Scientist: How does a small helical protein grip a surface where greasy side chains lie among charges, amides and bare backbone? That is the problem posed by this site on a ricin B lectin domain-containing protein from Agaricomycetes.

The target sequence is: MPIATGLYIIKNVKQTNIAALADPNDGSPLAANARSYGDDEKWNVSLLGNGKYTIRNLQQASFANAGNRASAGATVEGRAQQQQWEIQETRVKGQYTIATTDSRIYWGLADDQPGTPIELSTSATDTRNWWSFERA

The starting minibinder is: NEEELLEEIAAFLQEMVDELMEAEDPLEKLKEIYERVKKKLEENPDSDELKWVYYLIADYFSGRTDYSIEDVKQIMKGVVEQ

Predicted complex (target, then binder):
């Protein structure tokens, strides 16, 4: 089931922490924390006509962006310039990958420590790279 | 009360979507909608939905996004239906 356009929190399946963006400056890293119910952990997720998505932080108004030709280990950042993402359901209903469109590298979260950056990772089957979208 | 305000905002945005979908000139209609949403947002500065639609339209006209007019229509419809 494709994710519908809406306002979501984005929760890591393995680590359970929530994606957030702390400030509006270009290059500021997306990172994950325990849920705090602030607007900085809420995301405008928009389904486009080509089946791709943009993901924009509610508080900062910045788009999630890893740049062109991003490689594994690159941090997902907030930027004024949009980037499109592929969001696809895994074999587990309600759990999704979020991937670059050009190289198919996935948002991942290495551990459950507060403030761990969200980094691109290559495994489509590692639950550290799987996310749920909960209506905010 | 807050429930009545949220319903008023949802009804307002549904009206904006309907006008955009029916417009013979969607670009000109969208300019008109932008000003009406801006005014409504000034009256309701904490509305997440009004902020979203306002920024969507502002970014479209500024060239900050690669959205087509059809993408804008689809996103606005999705915001109202969520």
């Amino acid at each position: 089931m494709p994710i519908a356009t809406g306002l979501y929190i984005i929760k890591n399946v393995k680590q359970t922490n929530i994606a957030a963006l702390a400030d509006p400056n270009d290059g500021s890293p997306l990172a994950a924390n325990a849920r705090s119910y602030g607007d900085d952990e809420k995301w405008n997720v928009s389904l486009l006509g080509n089946g791709k998505y943009t993901i924009r932080n509610l508080q900062q108004a910045s788009f999630a962006n890893a740049g062109n030709r991003a490689s594994a280990g690159a941090t997902v950042e907030g930027r004024a310039q949009q980037q499109q993402w592929e969001i696809q359901e895994t074999r587990v209903k309600g759990q999704y990958t979020i991937a670059t469109t050009d190289s198919r590298i996935y948002w991942g979260l290495a551990d459950d420590q507060p403030g761990t950056p969200i980094e691109l990772s290559t495994s489509a089957t590692d639950t550290r790279n799987w996310w749920s979208f909960e209506r905010a | 009360n807050e429930e009545e305000l949220l319903e008023e905002i949802a009804a307002f945005l549904q009206e904006m979507v309907d006008e955009l979908m029916e417009a013979e000139d969607p670009l000109e209609k969208l300019k008109e909608i932008y000003e009406r949403v801006k005014k409504k947002l000034e009256e309701n500065p904490d509305s997440d939905e009004l902020k979203w639609v306002y920024y969507l339209i502002a970014d479209y006209f500024s060239g900050r996004t690669d959205y087509s007019i059809e993408d804008v229509k689809q996103i606005m419809k999705g915001v109202v239906e969520q």

Colleague: The binder lays helix 3, helix 4 and the loop between them across the target's strands and neighbouring loops. Every structure and binding verdict here is a prediction from a modelled interface, not a measurement.

Scientist: The first trial is Y55L in binder helix 3, where the tyrosine rests against target R56. What happens?

Colleague: It gives a predicted gain and becomes the working design. The leucine only grazes target R56 and A61, while binder D66 picks up a hydrogen bond to target Q82. A smaller side chain may let the nearby loop settle better.

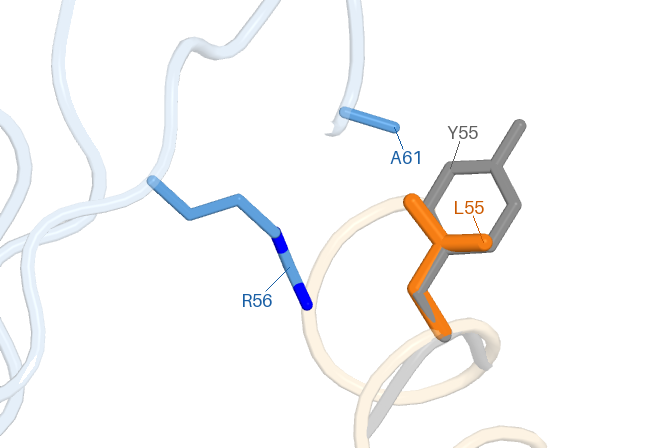
Y55L is shown near target R56 and A61, with the old side chain gray, the new one orange and target residues blue. Here and below, any dashes link polar atoms that lie close in one sampled model; the text counts only contacts that most of the models share.

Scientist: One helical turn along, binder D59 forms a salt bridge with target R56. What about D59L?

Colleague: Predicted binding is far weaker, so aspartate stays. The model cannot place this variant reliably. Leucine is similar in size but uncharged, which suggests that the arginine needs a negative partner.

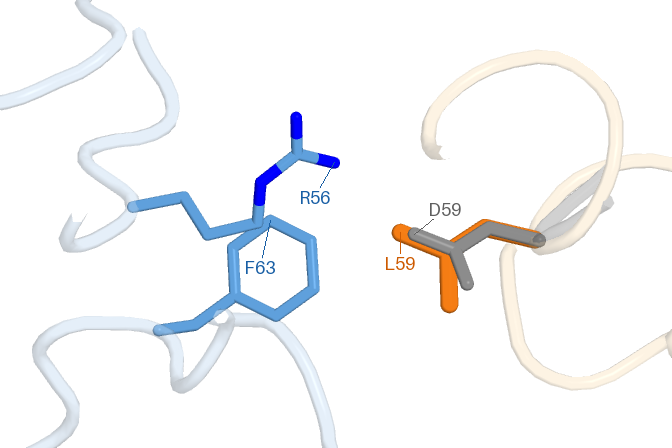
D59L is overlaid on the earlier design's pose, beside target R56 and F63.

Scientist: In helix 4, binder I75 lies against target S46 and L48. How does I75V fare?

Colleague: It is less likely to bind, by the model, and is dropped. Valine keeps target S46 but loses L48. That missing hydrophobic contact probably outweighs a new backbone hydrogen bond between binder R64 and target Q82.

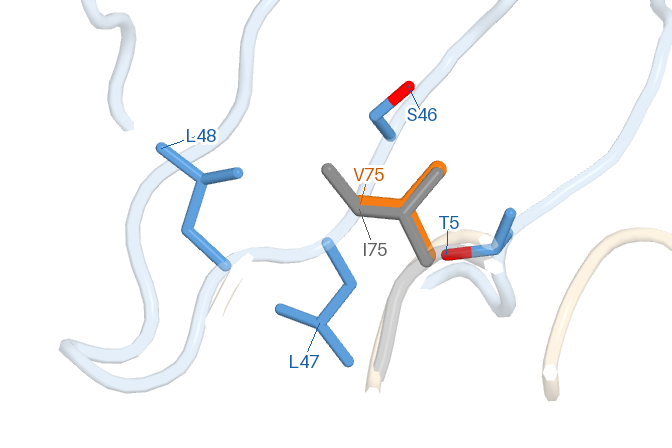
I75V appears with target T5, S46, L47 and L48.

Scientist: Binder L55 has only light contact with target R56 and A61. What does L55F do?

Colleague: That brings a predicted loss, and leucine remains. The ring just brushes target R56, although binder D71 gains contact with target L48. With tyrosine also behind leucine, an aromatic ring seems an awkward fit here.

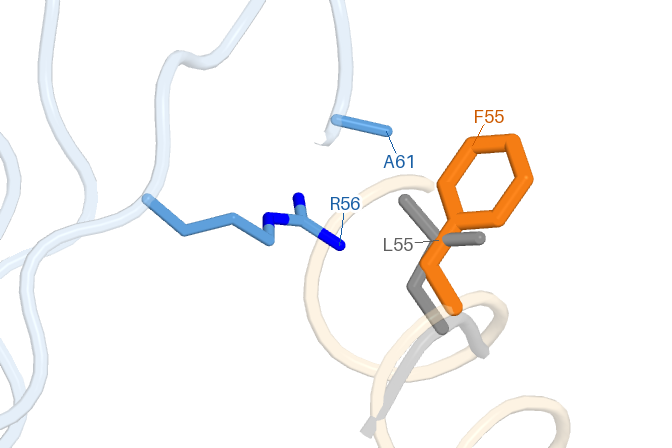
L55F is drawn beside target R56 and A61.

Scientist: The next trial combines K51S, Q74V and V79N. Binder K51 grazes target D39, Q74 hydrogen-bonds to the backbone of target G49, and V79 skims target T5. The result?

Colleague: A large predicted loss, so none is kept. No dependable bound arrangement emerges. Valine cannot make glutamine's side-chain hydrogen bond, and serine and asparagine tend to weaken helices, but the mutations' effects cannot be separated.

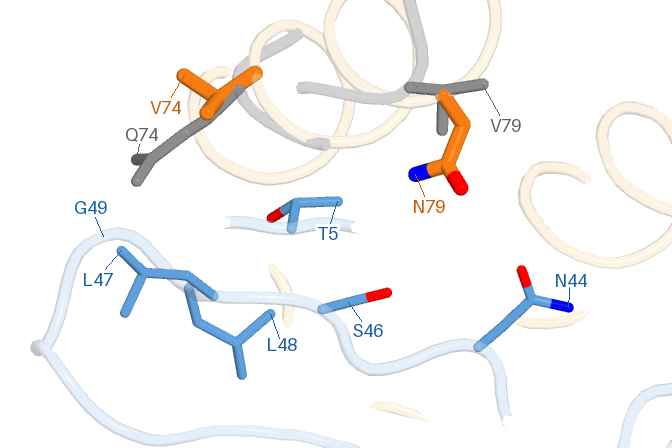
V79N and Q74V are shown with target residues including T5, S46 and G49.

Scientist: Then come A11S, V17L and T65V. Binder A11 and V17, in helix 1, have no lasting target contact, while T65 in the loop leans on target F63. How do they do together?

Colleague: Predicted binding is far stronger, and all three enter the working design. Binder V65 meets target F63 and Q82, while the helix 1 positions still lack steady contact. Binder D59 gains target F63, D71 gains target L48, and R64 pairs its backbone with that of target Q82, though the binder's own Q82 leaves target G6. Trading a hydroxyl for a methyl plausibly suits the phenyl ring, but the helix 1 mutations could contribute through the fold.

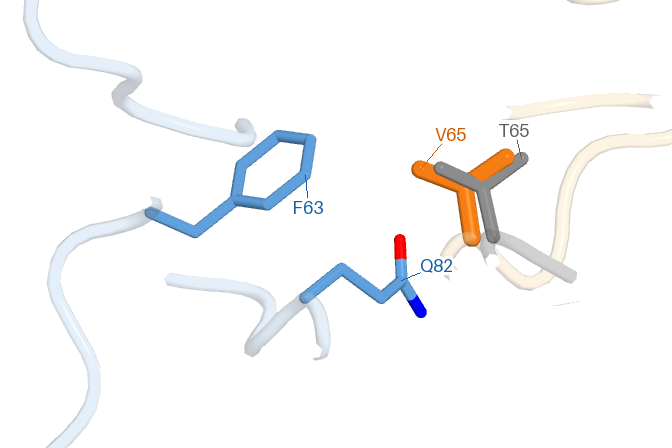
T65V sits beside target F63 and Q82.

Scientist: What of K51N, D59A and R64K? Binder K51 brushes target D39 and L58, and D59 engages target R56 and F63. In the loop, R64 rests on target A80 and hydrogen-bonds through its backbone to target Q81 and Q82.

Colleague: This variant is far less likely to bind, by the model, and is discarded. Its position on the target is uncertain. Removing the salt bridge is a likely cause, given D59L, though the other mutations may add to it.

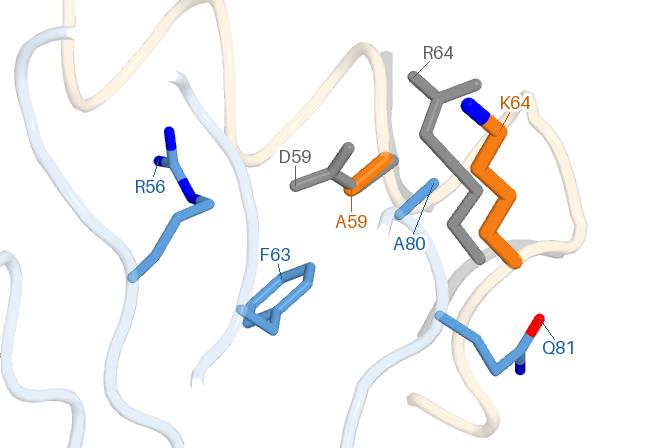
R64K and D59A are laid onto the earlier design's pose, with target R56, F63, A80 and Q81.

Scientist: Binder L55 now sits against target R56. What happens with its isomer, in L55I?

Colleague: Predicted binding is weaker, so leucine is retained. Isoleucine still meets target R56, but binder D59 loses target F63, and R64 trades its bonds to target Q81 and Q82 for one to the backbone of target A80. Branching nearer the helix backbone may nudge these neighbours out of position.

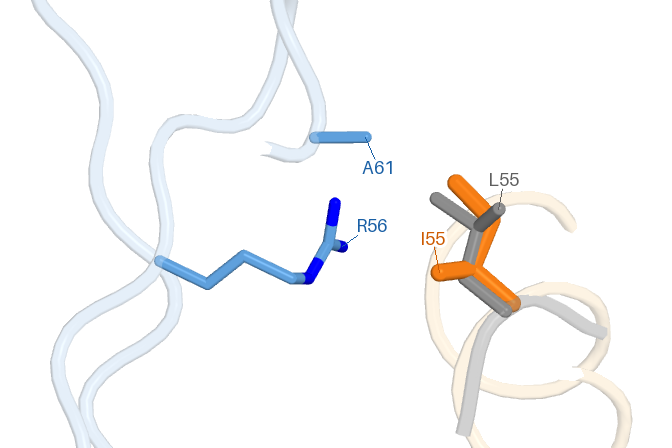
L55I is pictured with target R56 and A61.

Scientist: Consider W52Y, Q74L and I75S. Binder W52, in helix 3, covers target T5, G6, L7, N44 and V45. Binder Q74 now has no stable partner, and I75 contacts target S46 and L48.

Colleague: The predicted loss is large, and the working design stands. The model finds no convincing placement. Shrinking both the tryptophan and the isoleucine probably strips away too much nonpolar surface, though no single mutation can be blamed.

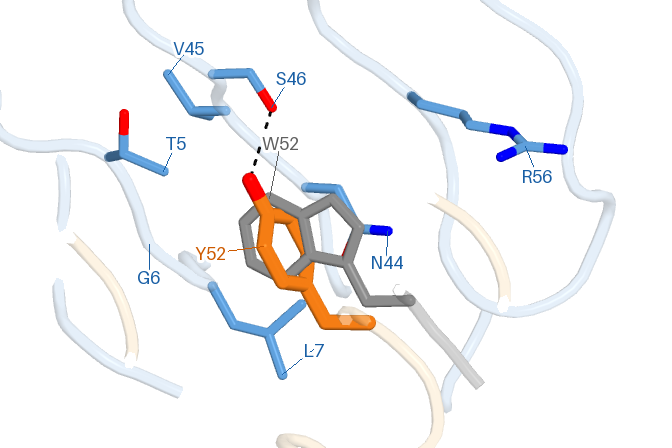
W52Y is shown among target residues including T5, G6, L7 and N44.

Scientist: And L55T, replacing the binder leucine that lies on target R56?

Colleague: By the model, it is less likely to bind, and it is set aside. Threonine keeps that contact, but binder D59 loses target F63 and R64 loses its bond to target Q81. Threonine branches at the beta carbon, as isoleucine does, so shape may again be the trouble.

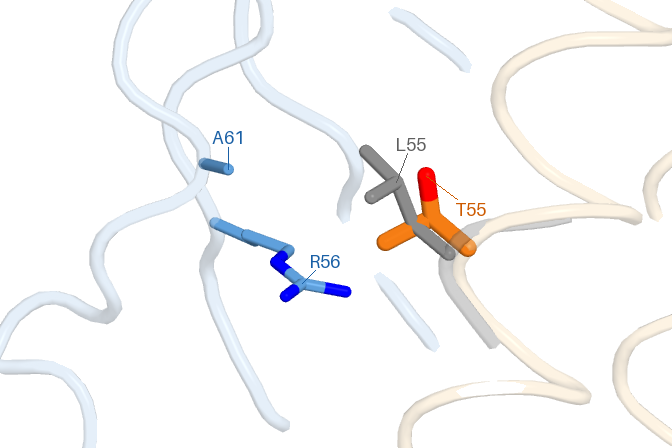
L55T appears next to target R56 and A61.

Scientist: Q74N shortens a helix 4 side chain with no persistent target contact. What follows?

Colleague: Predicted binding is essentially unchanged, and the working design keeps glutamine. Asparagine finds no steady partner either, so the length of this amide seems to matter little.

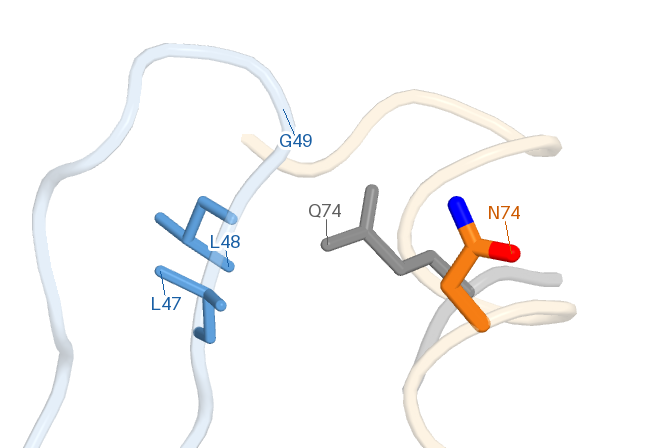
Q74N is drawn with target L47, L48 and G49.

Scientist: How about L55E, D66A and Q74M? Binder L55 contacts target R56, the loop residue D66 bonds through its backbone to target Q82, and Q74 remains unengaged.

Colleague: Together they make predicted binding much weaker, and none carries forward. Methionine does reach target L47, L48 and G49. However, glutamate only skims target R56 and A61, alanine hardly meets target Q82, binder D59 leaves target F63, and R64 loses its backbone bonds. Perhaps another acid so near binder D59 disturbs the fit, but this trial does not isolate it.

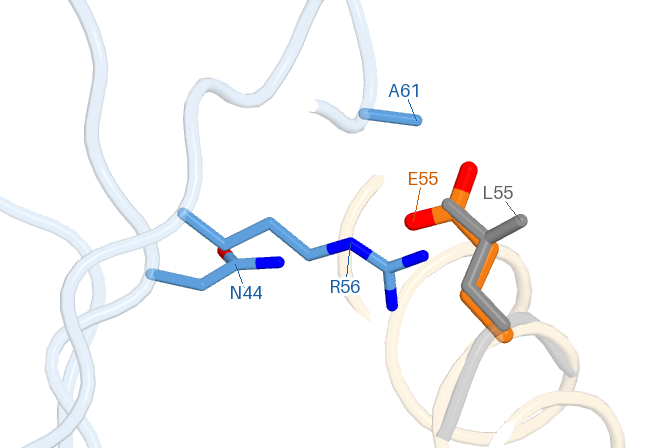
L55E is shown with target N44, R56 and A61.

Scientist: Binder D59 pairs with target R56 and rests on target F63. What does D59E give?

Colleague: A predicted loss, so aspartate holds its place. Glutamate makes only glancing contact with target R56, with no salt bridge. Since the charge is the same, its extra methylene probably puts the carboxylate out of position.

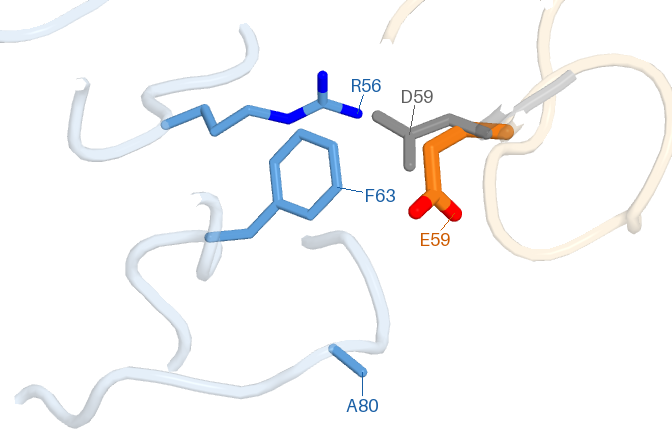
D59E is pictured near target R56, F63 and A80.

Scientist: Next are K51R, R64L and V65P. Binder K51 lightly touches target D39 and L58, R64 runs along target A80, Q81 and Q82, and V65 sits on target F63 and Q82.

Colleague: The model makes this combination much less likely to bind, and it is not adopted. Proline keeps valine's partners, but arginine merely grazes target L58 and leucine scarcely reaches target Q81. Binder D59 loses target F63 and Y67 loses its packing against target T54, though Q74 bonds to the backbone of target G49. The loop mutations may distort the backbone needed for pairing.

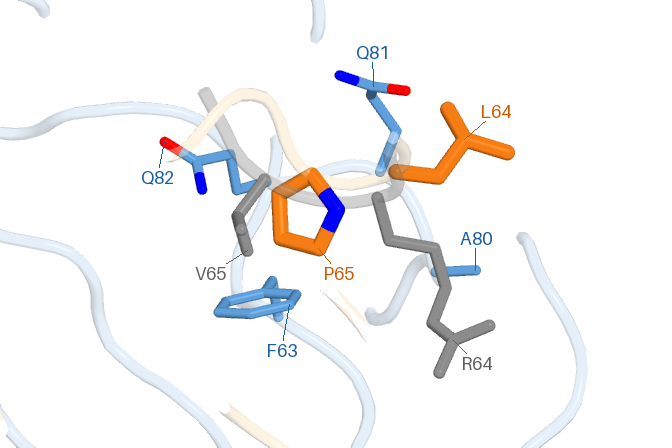
R64L and V65P appear with target F63, A80, Q81 and Q82.

Scientist: In helix 4, binder G78 only just reaches target T5. What comes of G78A?

Colleague: It is more likely to bind, by the model, and joins the working design. Alanine rests against target T5, although binder W52 loses target V45 and binder Q82 loses its bond to the backbone of target L7. The methyl likely fills a small gap, and alanine also favors a helix more than glycine does.

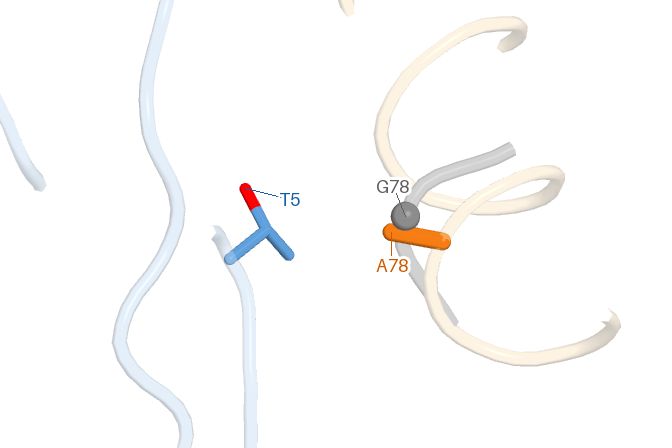
G78A is shown beside target T5.

Scientist: Take W52G, D66Y and D71N. Binder W52 covers target T5, G6, L7 and N44, and D66 has its backbone bond to target Q82. In helix 4, D71 touches target L48 and hydrogen-bonds to the backbone of target G49.

Colleague: They produce a large predicted loss and are all left out. There is no trustworthy pose to inspect. Deleting the broad indole ring is a plausible cause, though the other mutations may share responsibility.

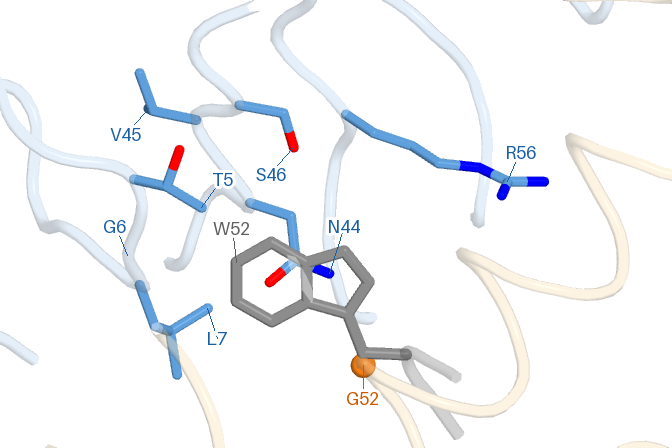
W52G is drawn with target residues including T5, G6, L7 and N44.

Scientist: What about K51L, L56G and R64H? Binder K51 now hydrogen-bonds to the backbone of target L58, binder L56 in helix 3 brushes target R56, and R64 still engages target A80, Q81 and Q82.

Colleague: Predicted binding is far weaker, leaving the working design as it is. The model cannot settle on a placement. Leucine cannot make lysine's hydrogen bond, glycine may loosen the helix, and histidine may shift the loop, so any of them could contribute.

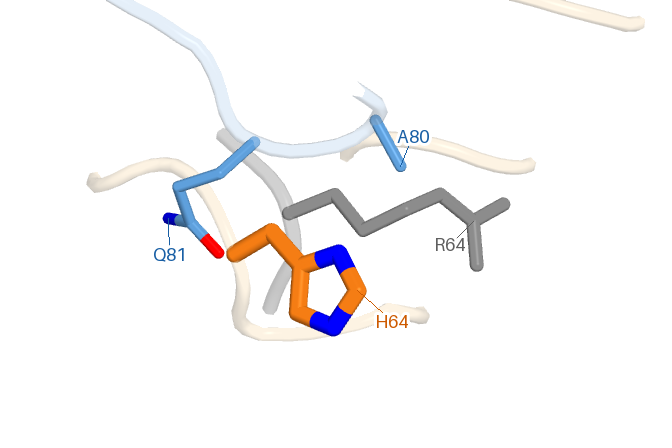
R64H is superimposed on the earlier design's pose, near target A80 and Q81.

Scientist: D71H changes the binder aspartate that meets target L48 and the backbone of G49. How does it fare?

Colleague: It is much less likely to bind, by the model, so aspartate stays. Histidine keeps the bond to target G49 but loses L48. Binder W52 and L55 gain hydrogen bonds to target N44 and R56 respectively, while binder R64 and D66 lose their backbone bonds to the target's Q81–Q82 stretch. The bulkier ring may tilt the binder and pull its loop away.

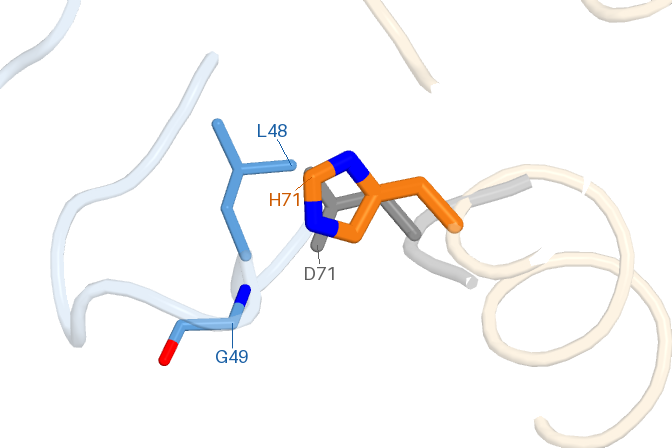
D71H appears beside target L48 and G49.

Scientist: And W52F, where the binder's tryptophan spans target T5, G6, L7 and N44?

Colleague: The outcome is a predicted loss, and tryptophan is kept. Phenylalanine holds target G6, L7 and N44 but gives up T5, which binder I75 now touches. The smaller ring probably covers this patch less fully.

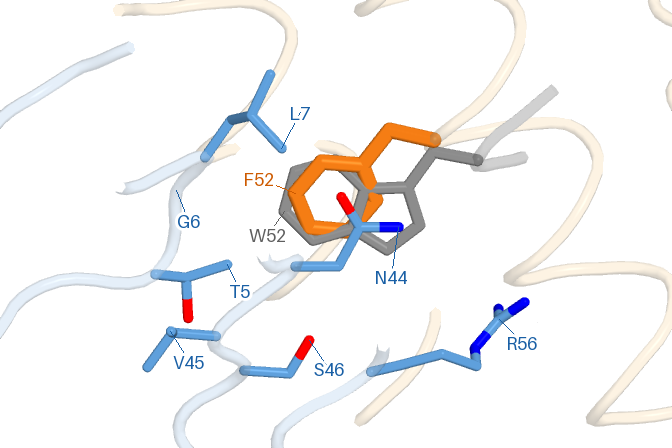
W52F is pictured among target residues including T5, G6, L7 and N44.

Scientist: Which design comes out best overall?

Colleague: The one carrying A11S, V17L, Y55L, T65V and G78A. Its predicted binding is far stronger than the starting design's, and its interface is modelled with confidence.

Its sequence is: NEEELLEEIASFLQEMLDELMEAEDPLEKLKEIYERVKKKLEENPDSDELKWVYLLIADYFSGRVDYSIEDVKQIMKAVVEQ

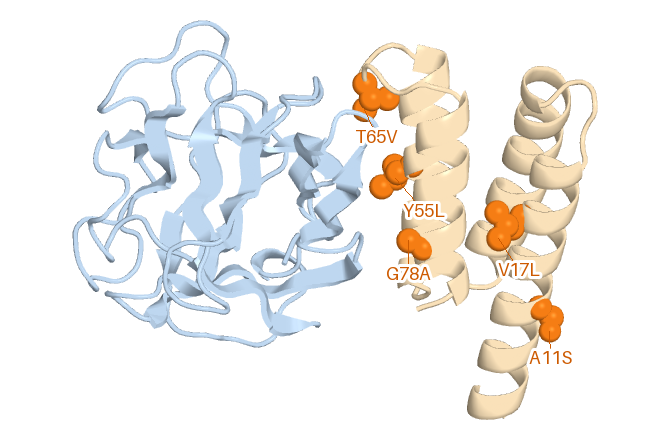
The whole final complex shows the target in pale blue and the binder in pale orange, with side chains that differ from the start as orange spheres.

Scientist: So what does this target want from a binder?

Colleague: On binder helix 3, the predictions favor tryptophan at 52 to cover target T5, G6, L7 and N44, leucine at 55 against target R56, and aspartate at 59 to pair with that arginine. In the loop, they favor a backbone around binder R64 and D66 that can hydrogen-bond to target Q81 and Q82. Valine at 65 appears to suit target F63, though its evidence comes from a combined trial. Binder Y67 contacts target L48 and T54 but is never varied. On helix 4, the preferences are aspartate at 71 by target L48 and G49, isoleucine at 75 by target S46, and alanine at 78 against target T5.

The predictions argue against smaller residues at binder 52 and 75, aromatic or beta-branched ones at 55, a neutral or longer side chain at 59, and histidine at 71. They also caution against adding contacts at the cost of the loop's backbone pairing.